# Binding the strand face of a bacterial YCII-related domain

The target is a bacterial YCII-related domain-containing protein, possibly just one domain of it. The binding site covers several strands and their neighboring loops.

Target sequence: MPPPGQQGQHLATLPYEGRFWDVYLELEQREREPARGRLIFAAADLDNADPIRTGMIFVEDSTEEVTARARAMNPHQLLSLLRSCLP

The starting design is a 91-residue minibinder: SSPSPMLAFKAGDKTFGVRKDSEDIWMLYVIDKDILSEYTMTEKQGKELKSIVKKFAKGEIEVKEVTLTVIDENGNKKKVNIPFDRETFTI

In silico complex, binder last:
Amino acid sequence: MPPPGQQGQHLATLPYEGRFWDVYLELEQREREPARGRLIFAAADLDNADPIRTGMIFVEDSTEEVTARARAMNPHQLLSLLRSCLP
Amino acid sequence: SSPSPMLAFKAGDKTFGVRKDSEDIWMLYVIDKDILSEYTMTEKQGKELKSIVKKFAKGEIEVKEVTLTVIDENGNKKKVNIPFDRETFTI
Repeated sequence: MPPPGQQGQHLATLPYEGRFWDVYLELEQREREPARGRLIFAAADLDNADPIRTGMIFVEDSTEEVTARARAMNPHQLLSLLRSCLP
Repeated sequence: SSPSPMLAFKAGDKTFGVRKDSEDIWMLYVIDKDILSEYTMTEKQGKELKSIVKKFAKGEIEVKEVTLTVIDENGNKKKVNIPFDRETFTI
């Protein structure tokens, strides 16, 4: 049940509709390609393996730059993204 | 590293969460009217609170409230009160 969380670097915890949500950054680096990153949202109190993933919204020269951009997102930006990914 | 699973519960008019975070620090999370506050606890506080919540939920103990002196995001001491009332408690 842990696969998505094991890749991700925890970025933040968000309150949404009376529930705790964790935000993780998942990195991807393919040979001779830019570094990529996506956000993963998971309800913090559920053992459920159904996290929500964005597309690869961060594309930079290195994983360090992807990480810096992801960590620069404020809670309002993160909440807006989460809301957009939910029905 | 990942945070441990959160033990979340409603008590009074707030929602609380207890866990070790990704840095192995015991955290108390509080949602009050959609505003999240985060506090650090000592290991002893975290383990004791988690035990109290679980035992109360099972009916194994009765307690009216727990008050903790915790550290907020700015490093300041804050008192957090958690009511334990069967009519407003949900886990």

On the target, the site includes Thr13, Pro15, Phe20 and Asp22 in strands, flanked by His10 and Tyr24, and a loop running from Ala44 to Asp47. The binder meets it with four strands and an N-terminal loop. All structures here are predicted, and every verdict on binding is computed from their interfaces rather than measured. Each variant carries one mutation and is compared with the parent sequence, the best design up to that point.

## The binder's second and third strands

Our model estimates that p.Arg19His greatly diminishes binding. In the parent, binder Arg19 hydrogen-bonds to target Thr13 and forms a salt bridge with target Asp22. Histidine is shorter and mostly uncharged, so it probably cannot maintain both links, and the variant cannot be placed reliably on the target.

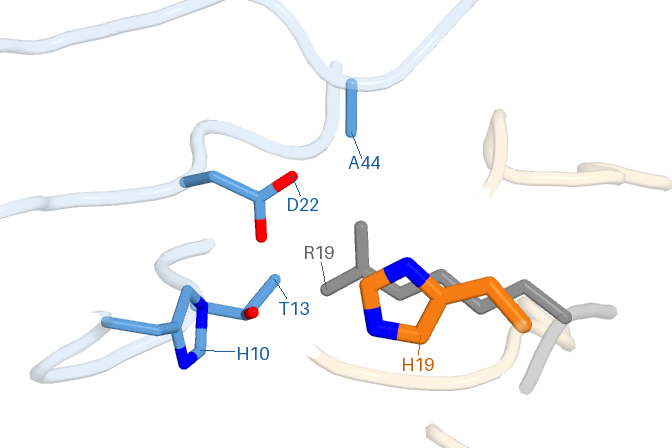
The p.Arg19His site near target His10, Thr13, Asp22 and Ala44, with the old side chain gray, the new one orange and target residues blue. Each close-up shows one of several predicted models, with close polar atoms joined by dashes; some don't hold up in repeat predictions, and the text doesn't count them.

Set against the parent, the p.Gly17Ala variant is predicted to bind far more weakly. Binder Gly17 only grazes target Phe20, yet with alanine no dependable complex emerges. The likely reason is that glycine leaves room for the Phe20 ring, and even a methyl group crowds it.

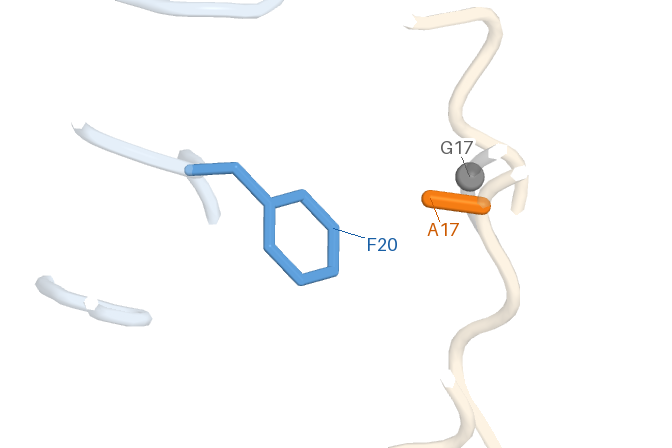
The p.Gly17Ala site beside target Phe20.

The p.Ile31Met variant is predicted to bind more avidly than the parent. Binder Ile31 rests against target Pro15, Arg19 and Phe20, and methionine keeps these contacts while adding Gly18. Its longer, unbranched side chain seems to follow this surface more closely. The variant becomes the parent sequence.

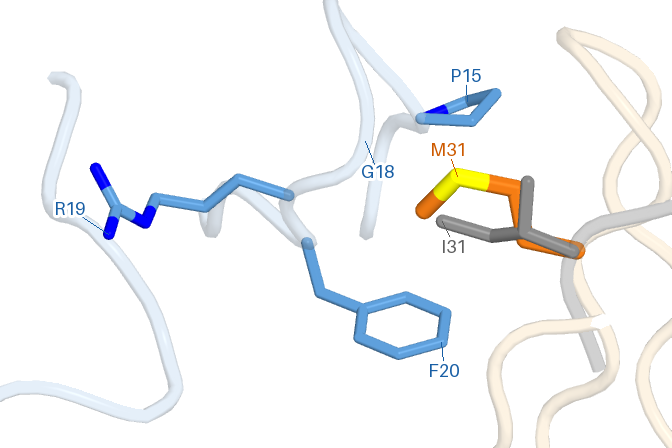
The p.Ile31Met site with target Pro15, Gly18, Arg19 and Phe20.

The p.Tyr29His variant's predicted grip is looser than before. Like tyrosine, the histidine lies against target Thr13 and Phe20, although binder Leu36 loses contact with Thr13. The smaller, polar ring may cover this patch less well.

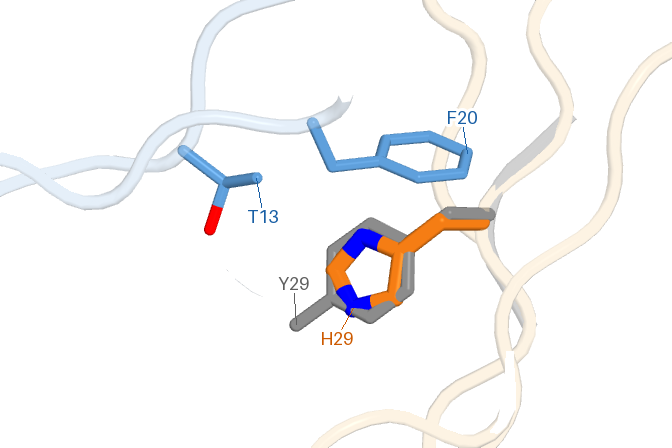
The p.Tyr29His site with target Thr13 and Phe20.

## Around target Phe20

With p.Met6Ser in place, predicted binding falls sharply. Binder Met6 nestles against target Phe20 and Ala44 and makes a backbone-to-backbone hydrogen bond with Ala44. Serine could in principle keep that bond, but the binder's position becomes uncertain, suggesting that the long nonpolar side chain holds this loop down.

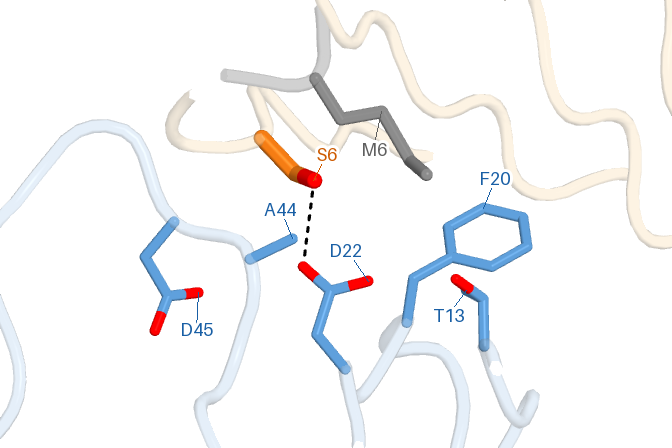
The p.Met6Ser site near target Phe20, Ala44 and Asp45.

The model estimates that p.Arg19Ile severely weakens binding, and it finds no convincing arrangement of the two chains. Isoleucine can neither hydrogen-bond to target Thr13 through its side chain nor pair with Asp22. As with histidine, losing arginine's reach and charge is the probable cause.

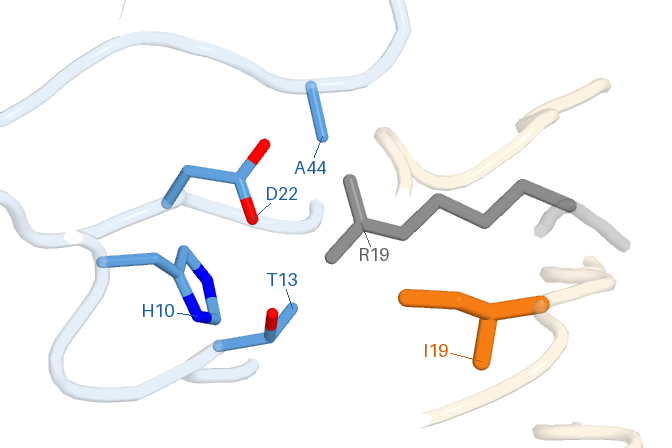
The p.Arg19Ile site near target Thr13 and Asp22.

Compared with the parent, the p.Tyr29Thr variant is predicted to bind much more weakly, with no trustworthy placement. Threonine suits a strand, but it is probably too short to span target Thr13 and Phe20 as tyrosine does. This loss exceeds that with histidine, consistent with a need for size here.

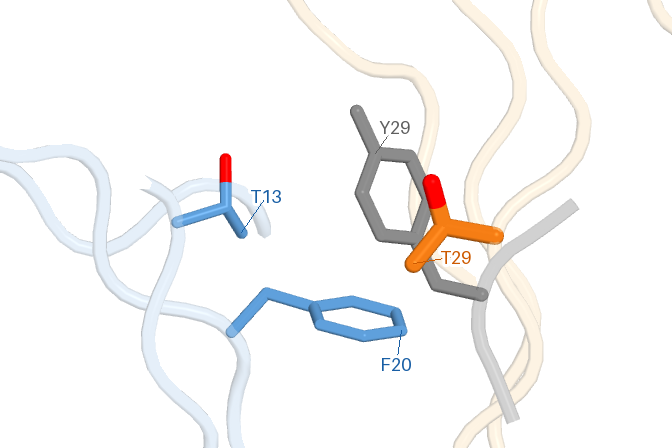
The p.Tyr29Thr site with target Thr13 and Phe20.

The p.Phe16Tyr variant is expected to bind about as well as the parent. Either ring merely brushes target Phe20, so the added hydroxyl appears to have little bearing on the interface. The parent keeps Phe16.

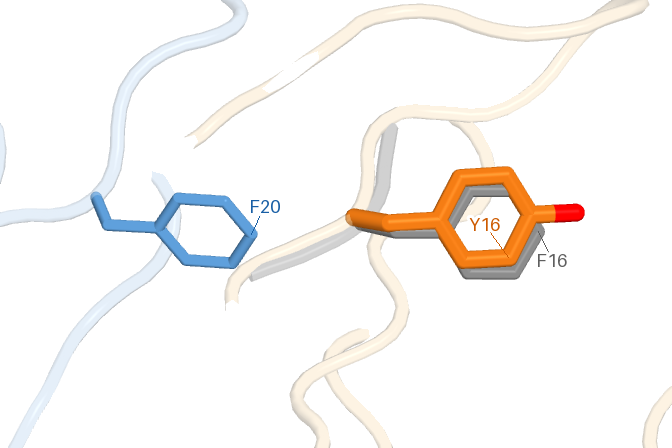
The p.Phe16Tyr site near target Phe20.

The p.Met31Trp variant's modelled grip is far looser than before. Tryptophan retains target Pro15, Gly18 and Phe20 and reaches Tyr16 and Glu17, but gives up target Arg19. Elsewhere, binder Pro3 leaves target His10 and binder Leu36 leaves target Thr13. The bulky ring seems to gain its local contacts by shifting the rest of the binder.

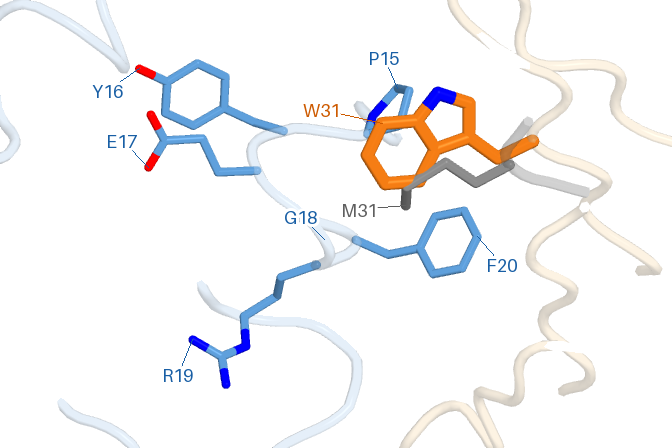
The p.Met31Trp site with target Pro15 through Phe20.

## The binder's N-terminal loop

With p.Pro5Met in place, predicted binding falls. Binder Pro5 only skims target Ala44 and Asp47, whereas methionine contacts Phe20, Ala44 and Asp45 and forms a backbone hydrogen bond with Ala44. The loop rearranges: binder Ser1 and Ser2 pick up target Tyr24 and His10, respectively, binder Pro3 loses both, and binder Met6 comes off Phe20. The new methionine apparently takes over its neighbor's place in a less favorable arrangement.

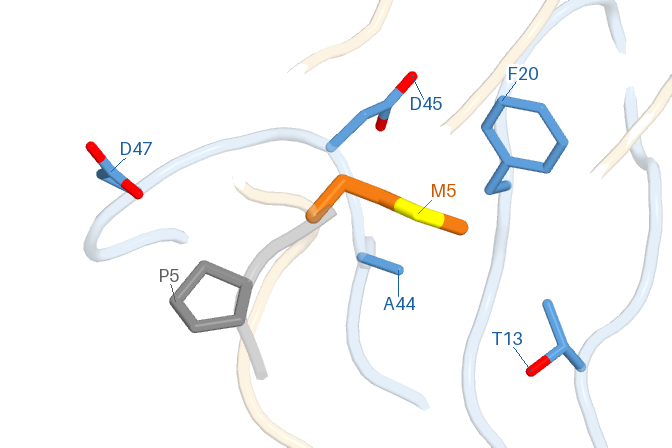
The p.Pro5Met site near target Phe20, Ala44, Asp45 and Asp47.

Our model estimates that p.Met6Lys greatly reduces binding. Lysine forms a salt bridge with target Asp47, hydrogen-bonds to the Ala44 backbone and lies along Ala44 and Asp45. However, methionine's contact with Phe20 is gone, and binder Pro3 lets go of target His10 and Tyr24. Together with the serine result, this suggests that position 6 needs to cover Phe20, and a salt bridge does not compensate.

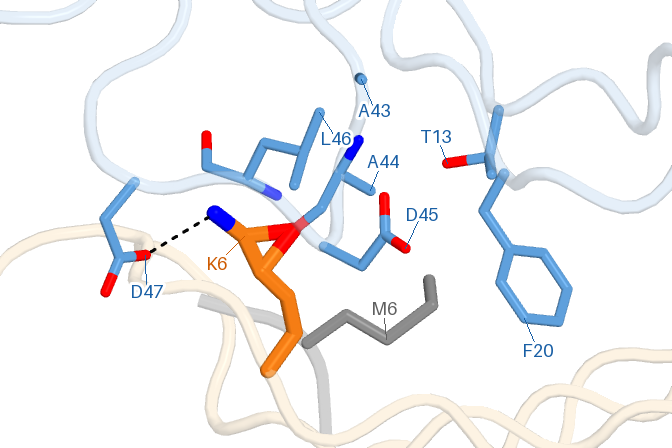
The p.Met6Lys site near target Phe20 and the Ala43 to Asp47 loop.

Against the parent, the p.Pro5Lys variant is predicted to bind more tightly. Where proline made only glancing contact, lysine lies along target Asp45 and Asp47 and forms a salt bridge with Asp47. From position 5, unlike position 6, it reaches this acidic loop while Met6 stays on Phe20, which plausibly explains the gain. This variant, carrying Lys5 and Met31, becomes the parent sequence.

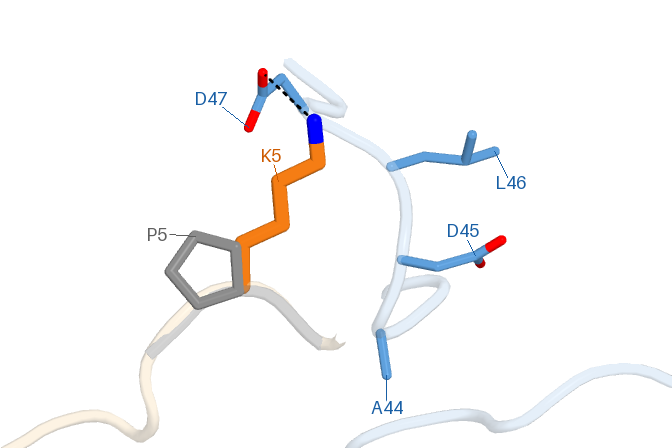
The p.Pro5Lys site with target Ala44, Asp45, Leu46 and Asp47.

The p.Pro3Leu variant is expected to bind about as avidly as the parent. Binder Pro3 sits against target His10 and Tyr24, while leucine keeps only His10. The Tyr24 contact therefore seems to contribute little on its own. Pro3 stays.

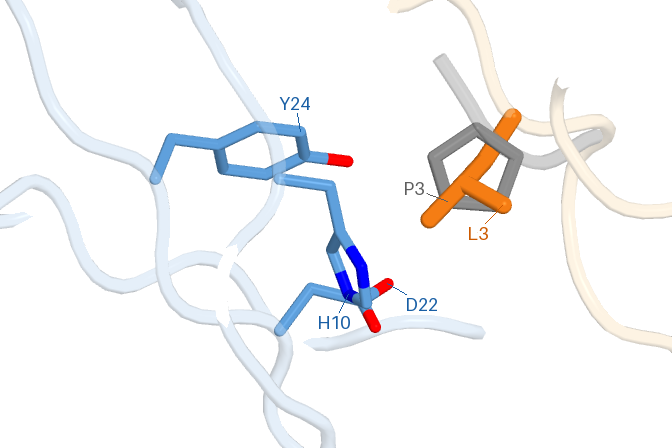
The p.Pro3Leu site near target His10, Asp22 and Tyr24.

## The binder's sheet

The p.Tyr29Arg variant's predicted grip is about the same as before, so Tyr29 is retained. Arginine contacts target Thr13 and Phe20 just as tyrosine does, perhaps because its long chain and flat tip supply coverage that histidine and threonine lack. Binder Leu36 again loses Thr13, so that loss alone is unlikely to explain the histidine result.

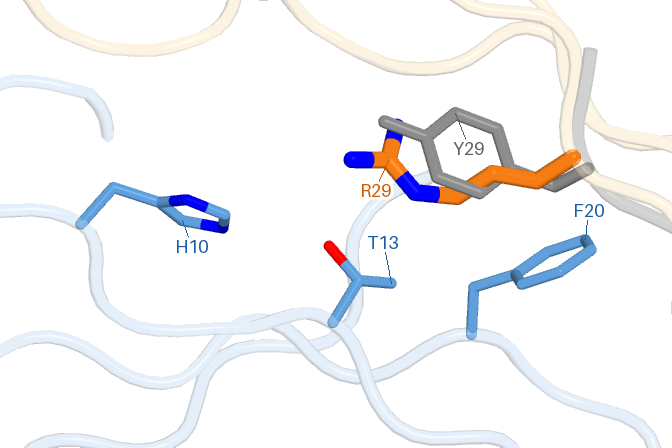
The p.Tyr29Arg site near target His10, Thr13 and Phe20.

With p.Val18Ile in place, predicted binding stays level. Neither side chain at binder position 18 makes a lasting target contact, and both suit a strand. Binder Met6 gains a contact with target Asp45, to no evident benefit, and the mutation is not carried forward.

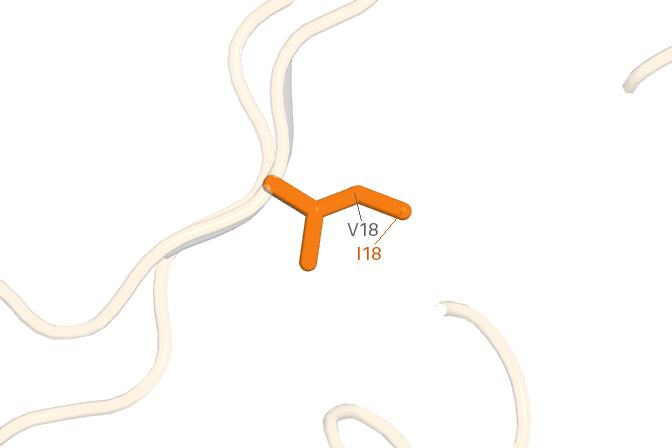
The p.Val18Ile site, with no target residue near enough to draw.

The model estimates that p.Arg19Ile, now made on the parent with Lys5, again greatly diminishes binding. The complex is once more poorly defined. The salt bridge at target Asp47 apparently cannot stand in for arginine's links to Thr13 and Asp22.

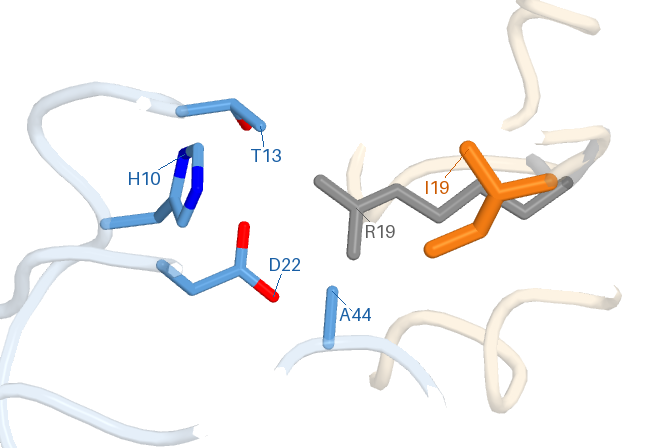
The p.Arg19Ile variant laid onto the earlier design's pose, near target Thr13 and Asp22.

Relative to the parent, the p.Met31Lys variant is predicted to bind far more weakly, and it settles into no credible position. Lysine is long and flexible like methionine, but it would bring a positive charge to the patch formed by target Pro15, Gly18, Arg19 and Phe20. Burying that charge, possibly close to the target's arginine, is probably costly.

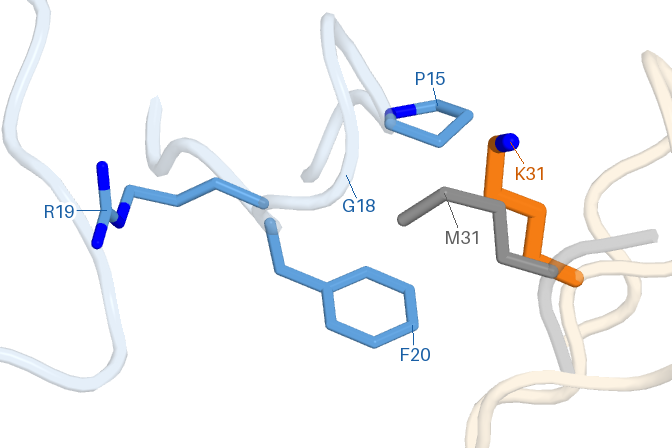
The p.Met31Lys site with target Pro15, Gly18, Arg19 and Phe20.

## What the target wants from a binder

The best design overall carries p.Pro5Lys and p.Ile31Met. It is predicted to bind far better than the starting design, and its interface is modelled with confidence.

Final sequence: SSPSKMLAFKAGDKTFGVRKDSEDIWMLYVMDKDILSEYTMTEKQGKELKSIVKKFAKGEIEVKEVTLTVIDENGNKKKVNIPFDRETFTI

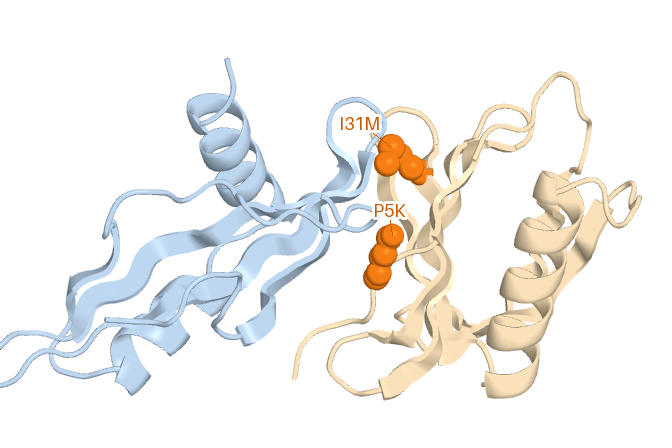
The final complex, with the target pale blue, the binder pale orange and side chains that differ from the start as orange spheres.

The predictions favor a largely nonpolar enclosure around target Phe20, formed by binder Met6, Ala8, Thr15, Tyr29, Met31 and Leu36, although positions 8, 15 and 36 are untested. They favor methionine at position 6, a flexible nonpolar side chain of moderate size at 31, a large one such as tyrosine or arginine at 29, and glycine at 17. Positive charge is favored where it meets an acidic partner: binder Arg19 at target Asp22 and Thr13, and binder Lys5 at target Asp47. Binder positions 3, 16 and 18 tolerate the substitutions tried, without predicted gain.

The predictions argue against replacing binder Arg19, enlarging Gly17, shrinking position 29, or putting tryptophan or lysine at 31. They also disfavor any mutation that takes Met6 away from target Phe20, even one that brings new contacts.